# Fitting a minibinder to a Streptomycetaceae peptidoglycan-binding protein

This site mixes nonpolar side chains with positively charged lysines and arginines and the polar backbone of exposed loops. A binder must cover the greasy patches while leaving polar groups a partner or access to water.

The target is a peptidoglycan-binding protein from Streptomycetaceae, possibly one domain of it: MNVSKRLAATALTAALLGGGAALAPPAQAGVSWAAAPAASPQAVKCKHLSGVGYYCGYYKGTATKASGSSGSAVKEIQALLRYHWKTTPGKKLAVDGKFGSKTKAAVKSFQTQINKNQHPSPKLKVDGIVGAHTWWWLRY

The starting design is an 84-residue helical minibinder: MEELAKELIKFLSEAGPDSDPEELAKKVDKMVKKIKKLPKKLSKKELETIAFYLVKGAAKEADFDPKIADRLWALAIEIAEMAQ

Structure prediction before any mutation:
């Protein structure tokens, strides 16, 4: 158990170089951004907090959430998957605060993608449960 | 001002798996409360550094006491929002 704490901290540092930088805003978005995003206020909720990671405004903690959970923590999970990571099926999630089968599938897909692309040590369990390690990656 | 930030960072960097999680949480909470009450605000960089080490502390506690990790995360986001 003690070794996994140090390895998790190391994965944090390495993962800062990954991923999302390749998703530069579409340069040709002059029309699309005026029409569609104005109808979805959730699109502006996730912000990057230097030193910490992404925060979508719903929940600051890391309580374990799973199928059957509800509330602000579930909204945070859904918003991070939908607006920050934008993975399939995560990018299609409703941010409704209800941890159902669609949210579980999106979490499992996210855990799989993190294991493949970020090589965390230890690997995330692909169980569709958002515990402390999955929370950390959701906010990365 | 920066002395308190350095003390918190040093404390968090030295916390290990053998540390008492309740003692860790109490010391961190007390130090964060002191930071919030300072008459002169810490710089953006100091706040970001504190938040970074709170997240590292939360990662260390995640497998030992998830309630402590939860608490440290919430404090980290609060401190990081002060830097905005």
């Amino acid at each position: 158990m003690n070794v996994s704490k140090r390895l998790a901290a190391t994965a944090l540092t390495a993962a800062l170089l990954g991923g999302g930088a390749a998703l530069a805003p579409p340069a040709q978005a002059g029309v699309s951004w005026a029409a569609a995003p104005a109808a979805s206020p959730q699109a502006v909720k996730c912000k990057h907090l230097s030193g910490v990671g992404y925060y979508c405004g719903y929940y600051k903690g890391t309580a374990t959430k799973a199928s059957g959970s509800s509330g602000s923590a579930v909204k945070e999970i859904q918003a991070l998957l939908r607006y920050h990571w934008k993975t399939t099926p995560g990018k299609k999630l409703a941010v409704d605060g209800k941890f159902g089968s669609k949210t579980k599938a999106a979490v499992k897909s996210f855990q799989t993608q993190i294991n493949k692309n970020q090589h965390p040590s230890p690997k995330l369990k692909v169980d569709g449960i958002v515990g402390a390690h999955t929370w950390w990656w959701l906010r990365y | 001002m920066e002395e308190l930030a350095k003390e918190l960072i040093k404390f968090l960097s030295e916390a290990g798996p053998d540390s008492d999680p309740e003692e860790l949480a109490k010391k961190v909470d007390k130090m964060v409360k002191k930071i919030k009450k300072l008459p002169k605000k810490l710089s953006k960089k100091e706040l970001e550094t504190i938040a970074f080490y709170l997240v590292k502390g939360a990662a260390k506690e995640a497998d030992f006491d998830p309630k402590i990790a939860d608490r440290l995360w919430a404090l980290a986001i609060e401190i990081a929002e002060m830097a905005q």

All structures and binding outcomes here come from computation, not measurement. Target residues are always labelled as such; all others belong to the binder. Each design is made from, and compared with, the best design so far.

## The scaffold and the face of helix 4

Problem: What is F11L likely to do to binding?

Solution: It is predicted to enhance it. Neither phenylalanine nor leucine at this helix 1 position makes lasting contact with the target, so the contacts do not explain the gain. F11L is carried forward.

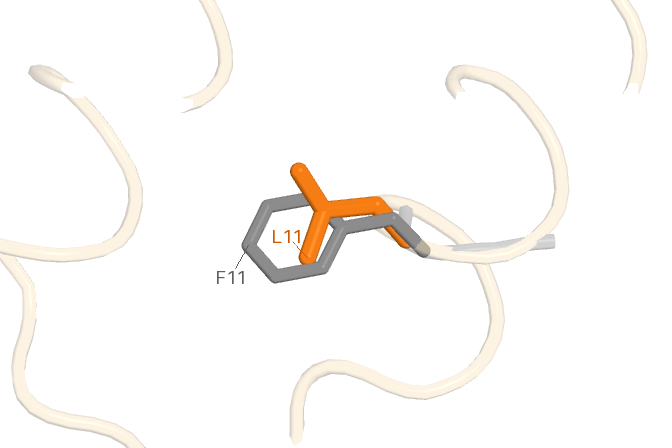
F11L, with the old binder laid onto the new pose and no target residue near enough to draw; close-ups show old side chains in gray, new ones in orange and target residues in blue. Only one of the repeated predictions is pictured each time, with dashes for its possible hydrogen bonds; the text counts only contacts that most of the models share.

Problem: What would you expect from P17I+P21Y+I77W+E81I?

Solution: Expect much weaker binding. Beforehand, P17 rests on target V3, P21 on target R6, and I77 on target Y55 and K60, while E81 touches target Y55 and forms a salt bridge with target K60. Afterward, the binder cannot be placed reliably. Lost charge pairing or added bulk could be responsible, but this design cannot separate them. It is dropped.

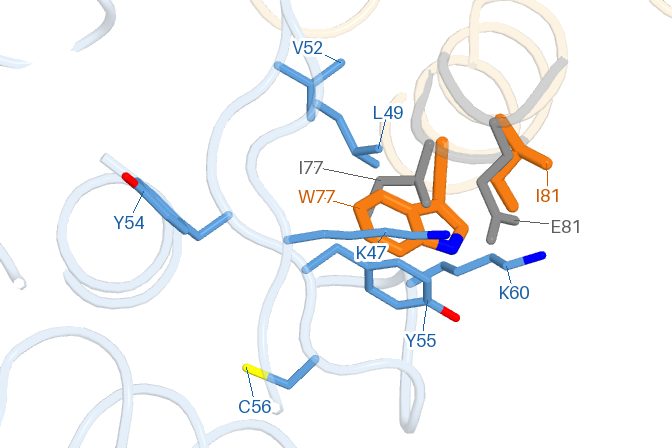
I77W+E81I laid onto the earlier pose, near target K47, L49, V52, Y55 and K60.

Problem: Does I77W alone gain, preserve or sacrifice binding strength?

Solution: It sacrifices a great deal of predicted strength. Isoleucine on helix 4 fits against target Y55 and K60, whereas tryptophan leaves no convincing bound arrangement. The large ring probably does not fit, and could by itself account for the previous loss. I77 stays.

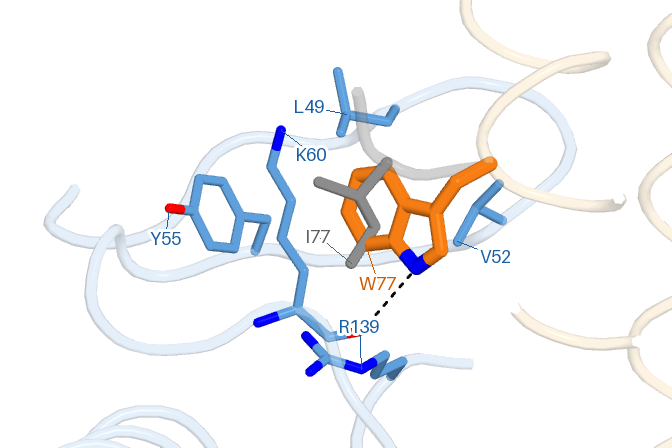
I77W with target L49, V52, Y55, K60 and R139.

Problem: Is A80K expected to enhance or reduce affinity?

Solution: It is expected to reduce it sharply. A80, one turn along helix 4, lies against target L49 and V52; with lysine, no dependable complex emerges. A long, charged side chain seems ill suited to this close, nonpolar contact. A80 stays.

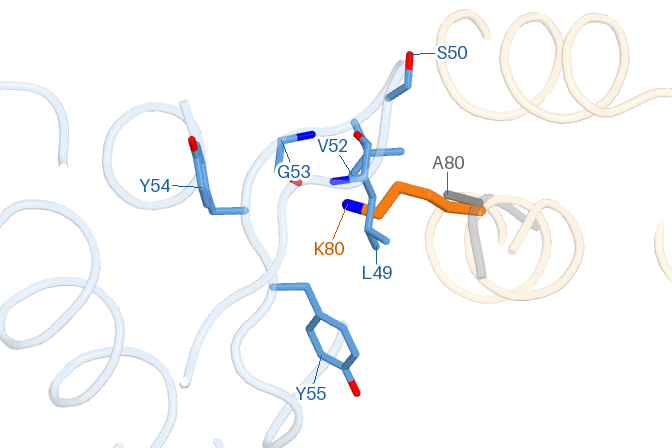
A80K laid onto the earlier pose, beside target L49, S50, V52 and Y55.

Problem: Say what E78W does to the interaction with the target.

Solution: It loosens the modelled interaction. Both side chains reach from helix 4 to target K60, but the binder shifts with tryptophan. Removing a negative charge near the lysine, or making room for the ring, may be the cost. E78 stays.

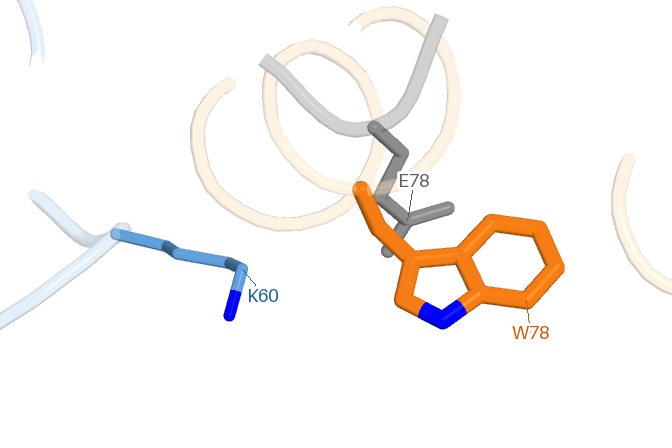
E78W beside target K60.

## Helix 3 and the start of helix 4

Problem: Is D70S expected to increase affinity for the target?

Solution: Yes, an increase is expected. Early in helix 4, D70 hydrogen-bonds to target Y59 and the backbone of target T62 and A63. Serine gives up the bonds to target Y59 and A63, but retains hydrogen bonding with target T62 and packs against it. A small, neutral hydroxyl may settle against this loop more easily than a carboxylate, which is costly to strip of water. D70S is carried forward.

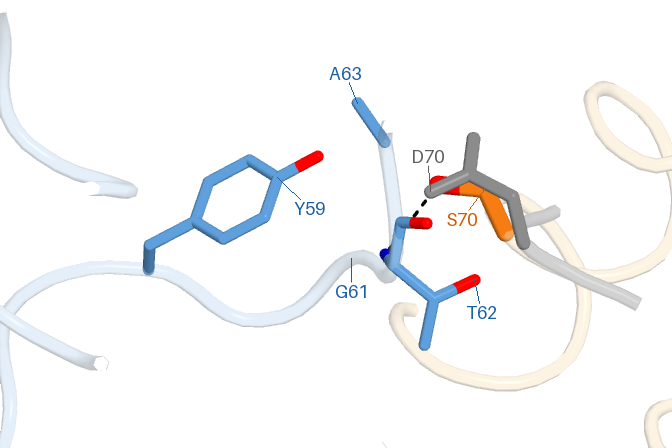
D70S with target Y59, G61, T62 and A63.

Problem: What is E22K+M31Y+F52Y+A62M likely to do to binding?

Solution: The prediction is enhanced binding. On helix 3, A62 only grazes target A132, whereas methionine lies against target A132 and H133. Y52 keeps the phenylalanine's contact with target G51 and adds target P25. Elsewhere, F64 gains target T10. Positions 22 and 31, on helix 2, have no stable target contact before or after. Broader packing plausibly helps, though no mutation can take sole credit. All four are carried forward.

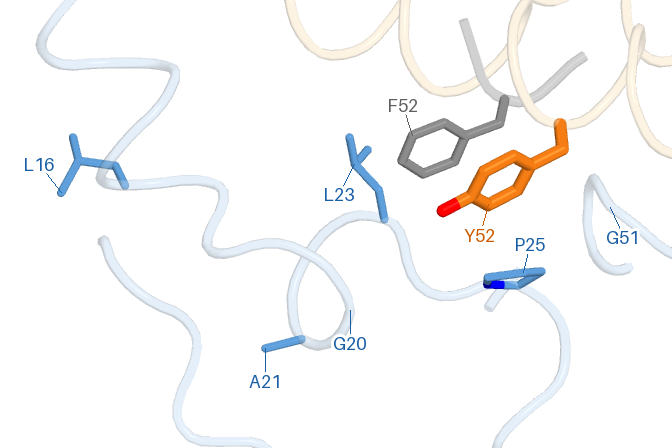
F52Y with target L16, L23, P25 and G51.

Problem: What would you expect from S19E+V55I+S70N+W73L?

Solution: Expect far weaker binding, in a different orientation. Loop residue 19 loses its backbone hydrogen bond to target R6, while I55 adds target R6 to its contact with target V52. N70 hydrogen-bonds to the backbone of target A132 instead of target T62. L73 still meets target W136 and R139, but trades target T62 for target R6. Losing the broad tryptophan ring may unseat helix 4, although any of these mutations could contribute. None is kept.

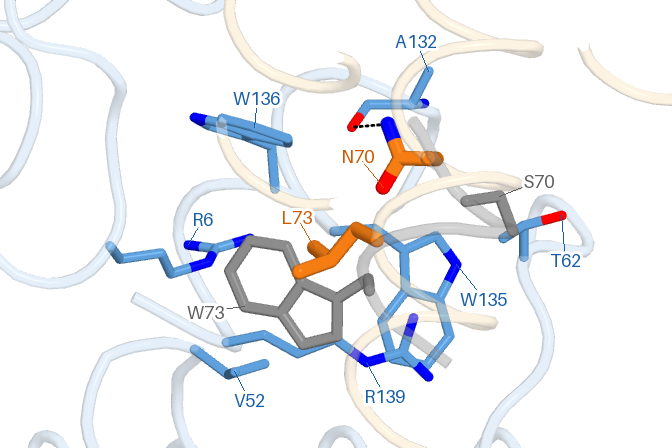
W73L+S70N with target R6, T62, A132, W136 and R139.

## The binder's loops and the end of helix 4

Problem: Does P17I+F64T+A69V+I77R gain, preserve or sacrifice binding strength?

Solution: Much of the predicted strength is sacrificed. In the loops, P17 covers target L7 and T10, and F64 covers target R6, A9 and T10. A69 brushes target T62, and I77 sits among target L49, Y55 and K60. The variant has no trustworthy placement. Arginine may be too long and too positive beside target K60, and threonine offers less surface than phenylalanine, but neither effect is isolated. The set is dropped.

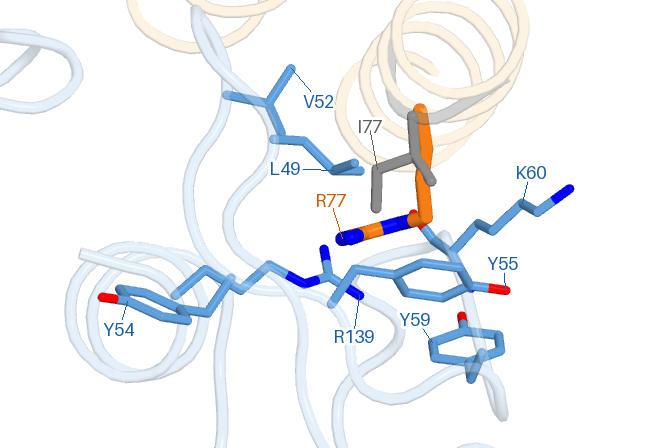
I77R laid onto the earlier pose, among target L49, V52, Y55, K60 and R139.

Problem: Is E81Q expected to enhance or reduce affinity?

Solution: It is expected to do neither. E81 forms salt bridges with target K47 and K60. Glutamine replaces these with a hydrogen bond to target K60 and still leans on target Y55, while F64 loses target T10. A neutral polar partner of similar length apparently suffices. With no clear gain, E81 stays.

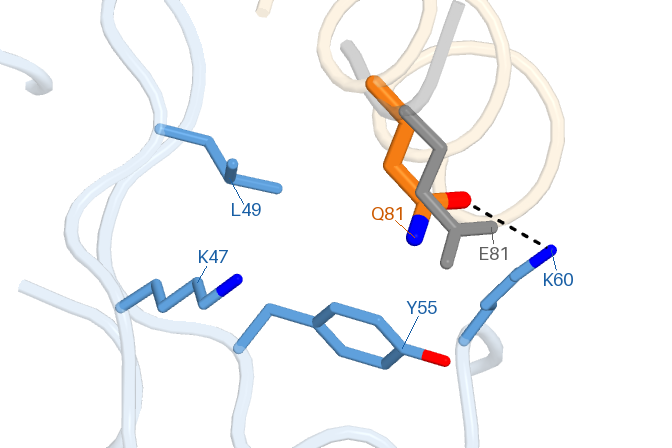
E81Q with target K47, L49, Y55 and K60.

Problem: Say what P17W+D18Y+K56Y+A69S does to the interaction.

Solution: Nothing notable; the predicted interaction holds. Position 17 leaves target L7 and T10, and position 56 loses its faint touch on target L23. Position 18 still has no steady partner, and position 69 still skims target T62. The binder shifts, and S19, P21 and E61 all let go of target R6. These contacts appear dispensable here, but the best design so far is unchanged.

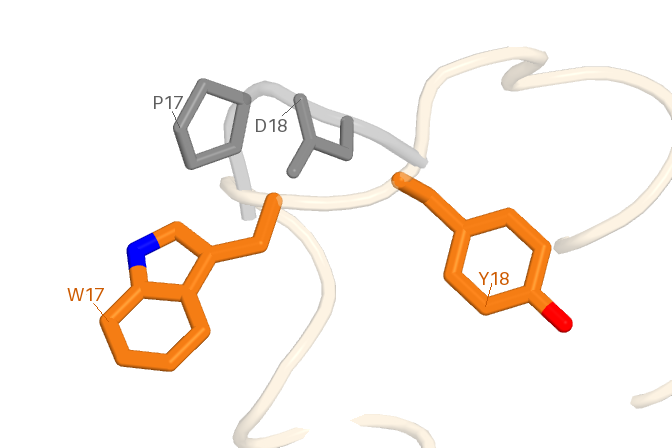
P17W+D18Y, with the old binder laid onto the new pose and no target residue near enough to draw.

Problem: Is F64W+A76V+E81F+Q84N expected to increase affinity?

Solution: No; a large decrease is expected. Beforehand, F64 lies on target R6, A9 and T10, A76 just reaches target V52, E81 pairs with target K47 and K60, and Q84 rests on target L49. Afterward, the binding geometry is uncertain. Crowding is one possible cause, and another is that phenylalanine, unlike glutamine, cannot hydrogen-bond to the lysines. The effects cannot be separated, and the set is dropped.

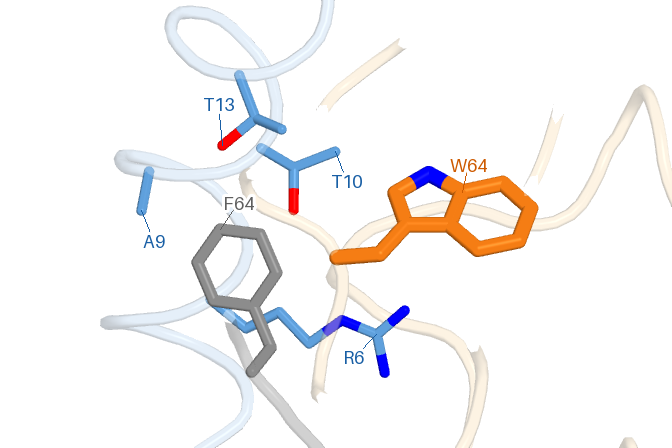
F64W laid onto the earlier pose, beside target R6, A9, T10 and T13.

## Around the target's strands and their connecting turn

Problem: What is Y52H likely to do to binding?

Solution: Little or nothing, by prediction. Histidine keeps the contact with target G51 but not target P25. F64 also loses target R6 and T10, and E81 loses its salt bridge to target K47. A smaller ring seems enough to cover the glycine. Y52 stays.

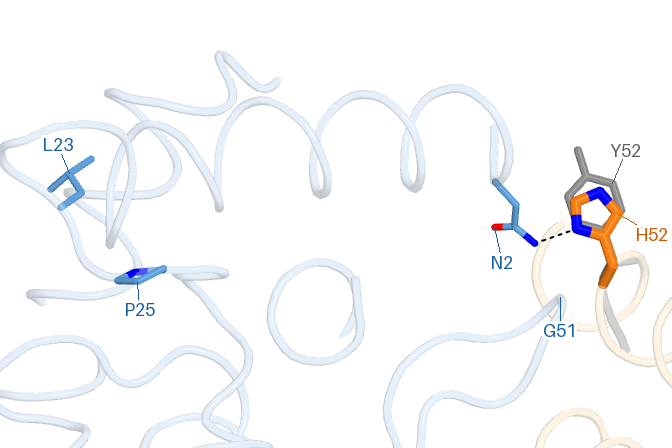
Y52H with target N2, L23, P25 and G51.

Problem: What would you expect from V55I+M62Y+P66S+E81T?

Solution: Expect weaker binding. I55 keeps target V52 and adds target L23, but position 62 comes away from target A132 and H133, and position 66 loses its slight touch on target T62. T81 lacks the salt bridges and only grazes target L49 and Y55. The binder shifts, D63 loses its hydrogen bond to target H133, and F64 leaves target T10. Together these losses probably outweigh the added packing. None of the mutations is kept.

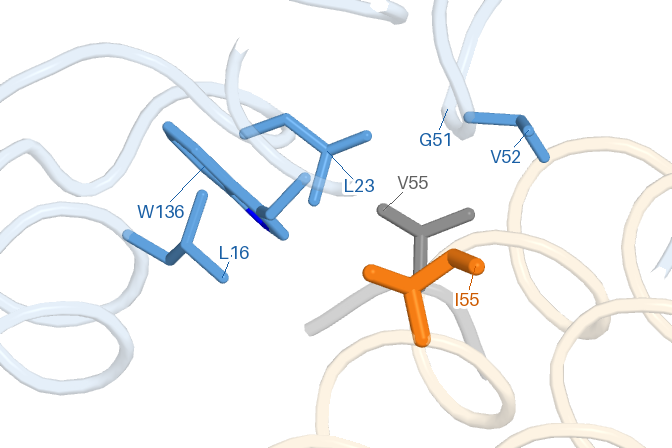
V55I with target L16, L23, G51, V52 and W136.

Problem: Does A80Y gain, preserve or sacrifice binding strength?

Solution: Predicted strength falls steeply. Alanine nestles against target L49, while tyrosine yields no credible complex. Since both charged lysine and neutral tyrosine fare badly here, lack of room is the simplest inference. A80 stays.

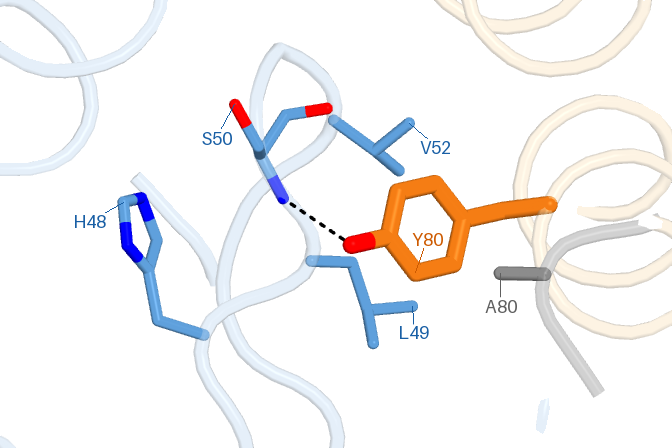
A80Y with target H48, L49, S50 and V52.

Problem: Is Y52F expected to enhance or reduce affinity?

Solution: Neither is expected. Phenylalanine keeps target G51 and loses target P25, while P21 leaves target R6 and F64 leaves target T10. This reversal suggests that the tyrosine hydroxyl contributes little to the earlier gain from E22K+M31Y+F52Y+A62M. Y52 stays.

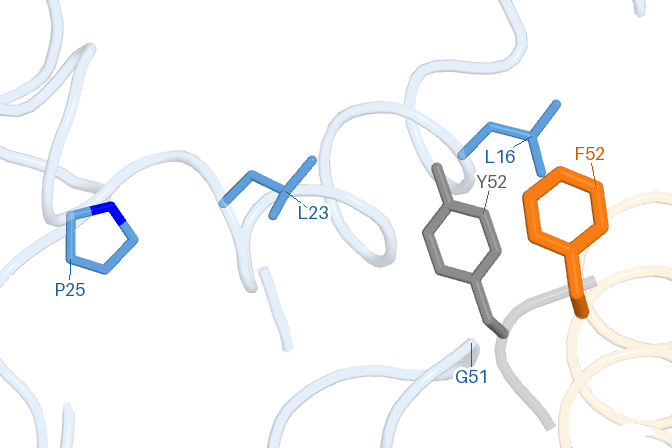
Y52F with target L16, L23, P25 and G51.

## The whole interface

The best design overall carries F11L+E22K+M31Y+F52Y+A62M+D70S. Its interface is confidently modelled, and its predicted binding is far better than that of the starting design.

Its sequence is: MEELAKELIKLLSEAGPDSDPKELAKKVDKYVKKIKKLPKKLSKKELETIAYYLVKGAAKEMDFDPKIASRLWALAIEIAEMAQ

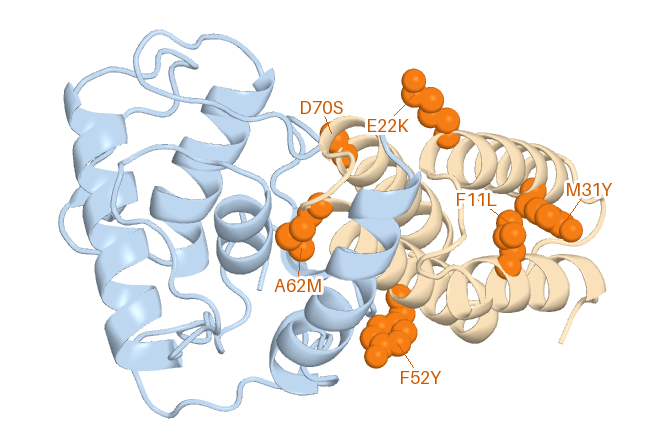
The final complex, with the target pale blue, the binder pale orange and side chains that differ from the start as orange spheres.

The predictions favor a closely fitted helix 4: a small hydroxyl at position 70 against the backbone of target T62, isoleucine at 77 among target L49, Y55 and K60, and alanine at 80 against target L49. They prefer glutamate to tryptophan at 78, and accept glutamate or glutamine at 81 beside target K60.

Designs with several mutations also support, less firmly, keeping W73 against target W136 and R139, M62 against target A132 and H133, and F64 against the target's first helix. At position 52, phenylalanine, tyrosine and histidine cover target G51 about equally well.

Above all, the predictions argue against bulky replacements at 77 and 80. They also advise caution with combinations that shrink W73, replace F64 or remove the long polar side chain at 81.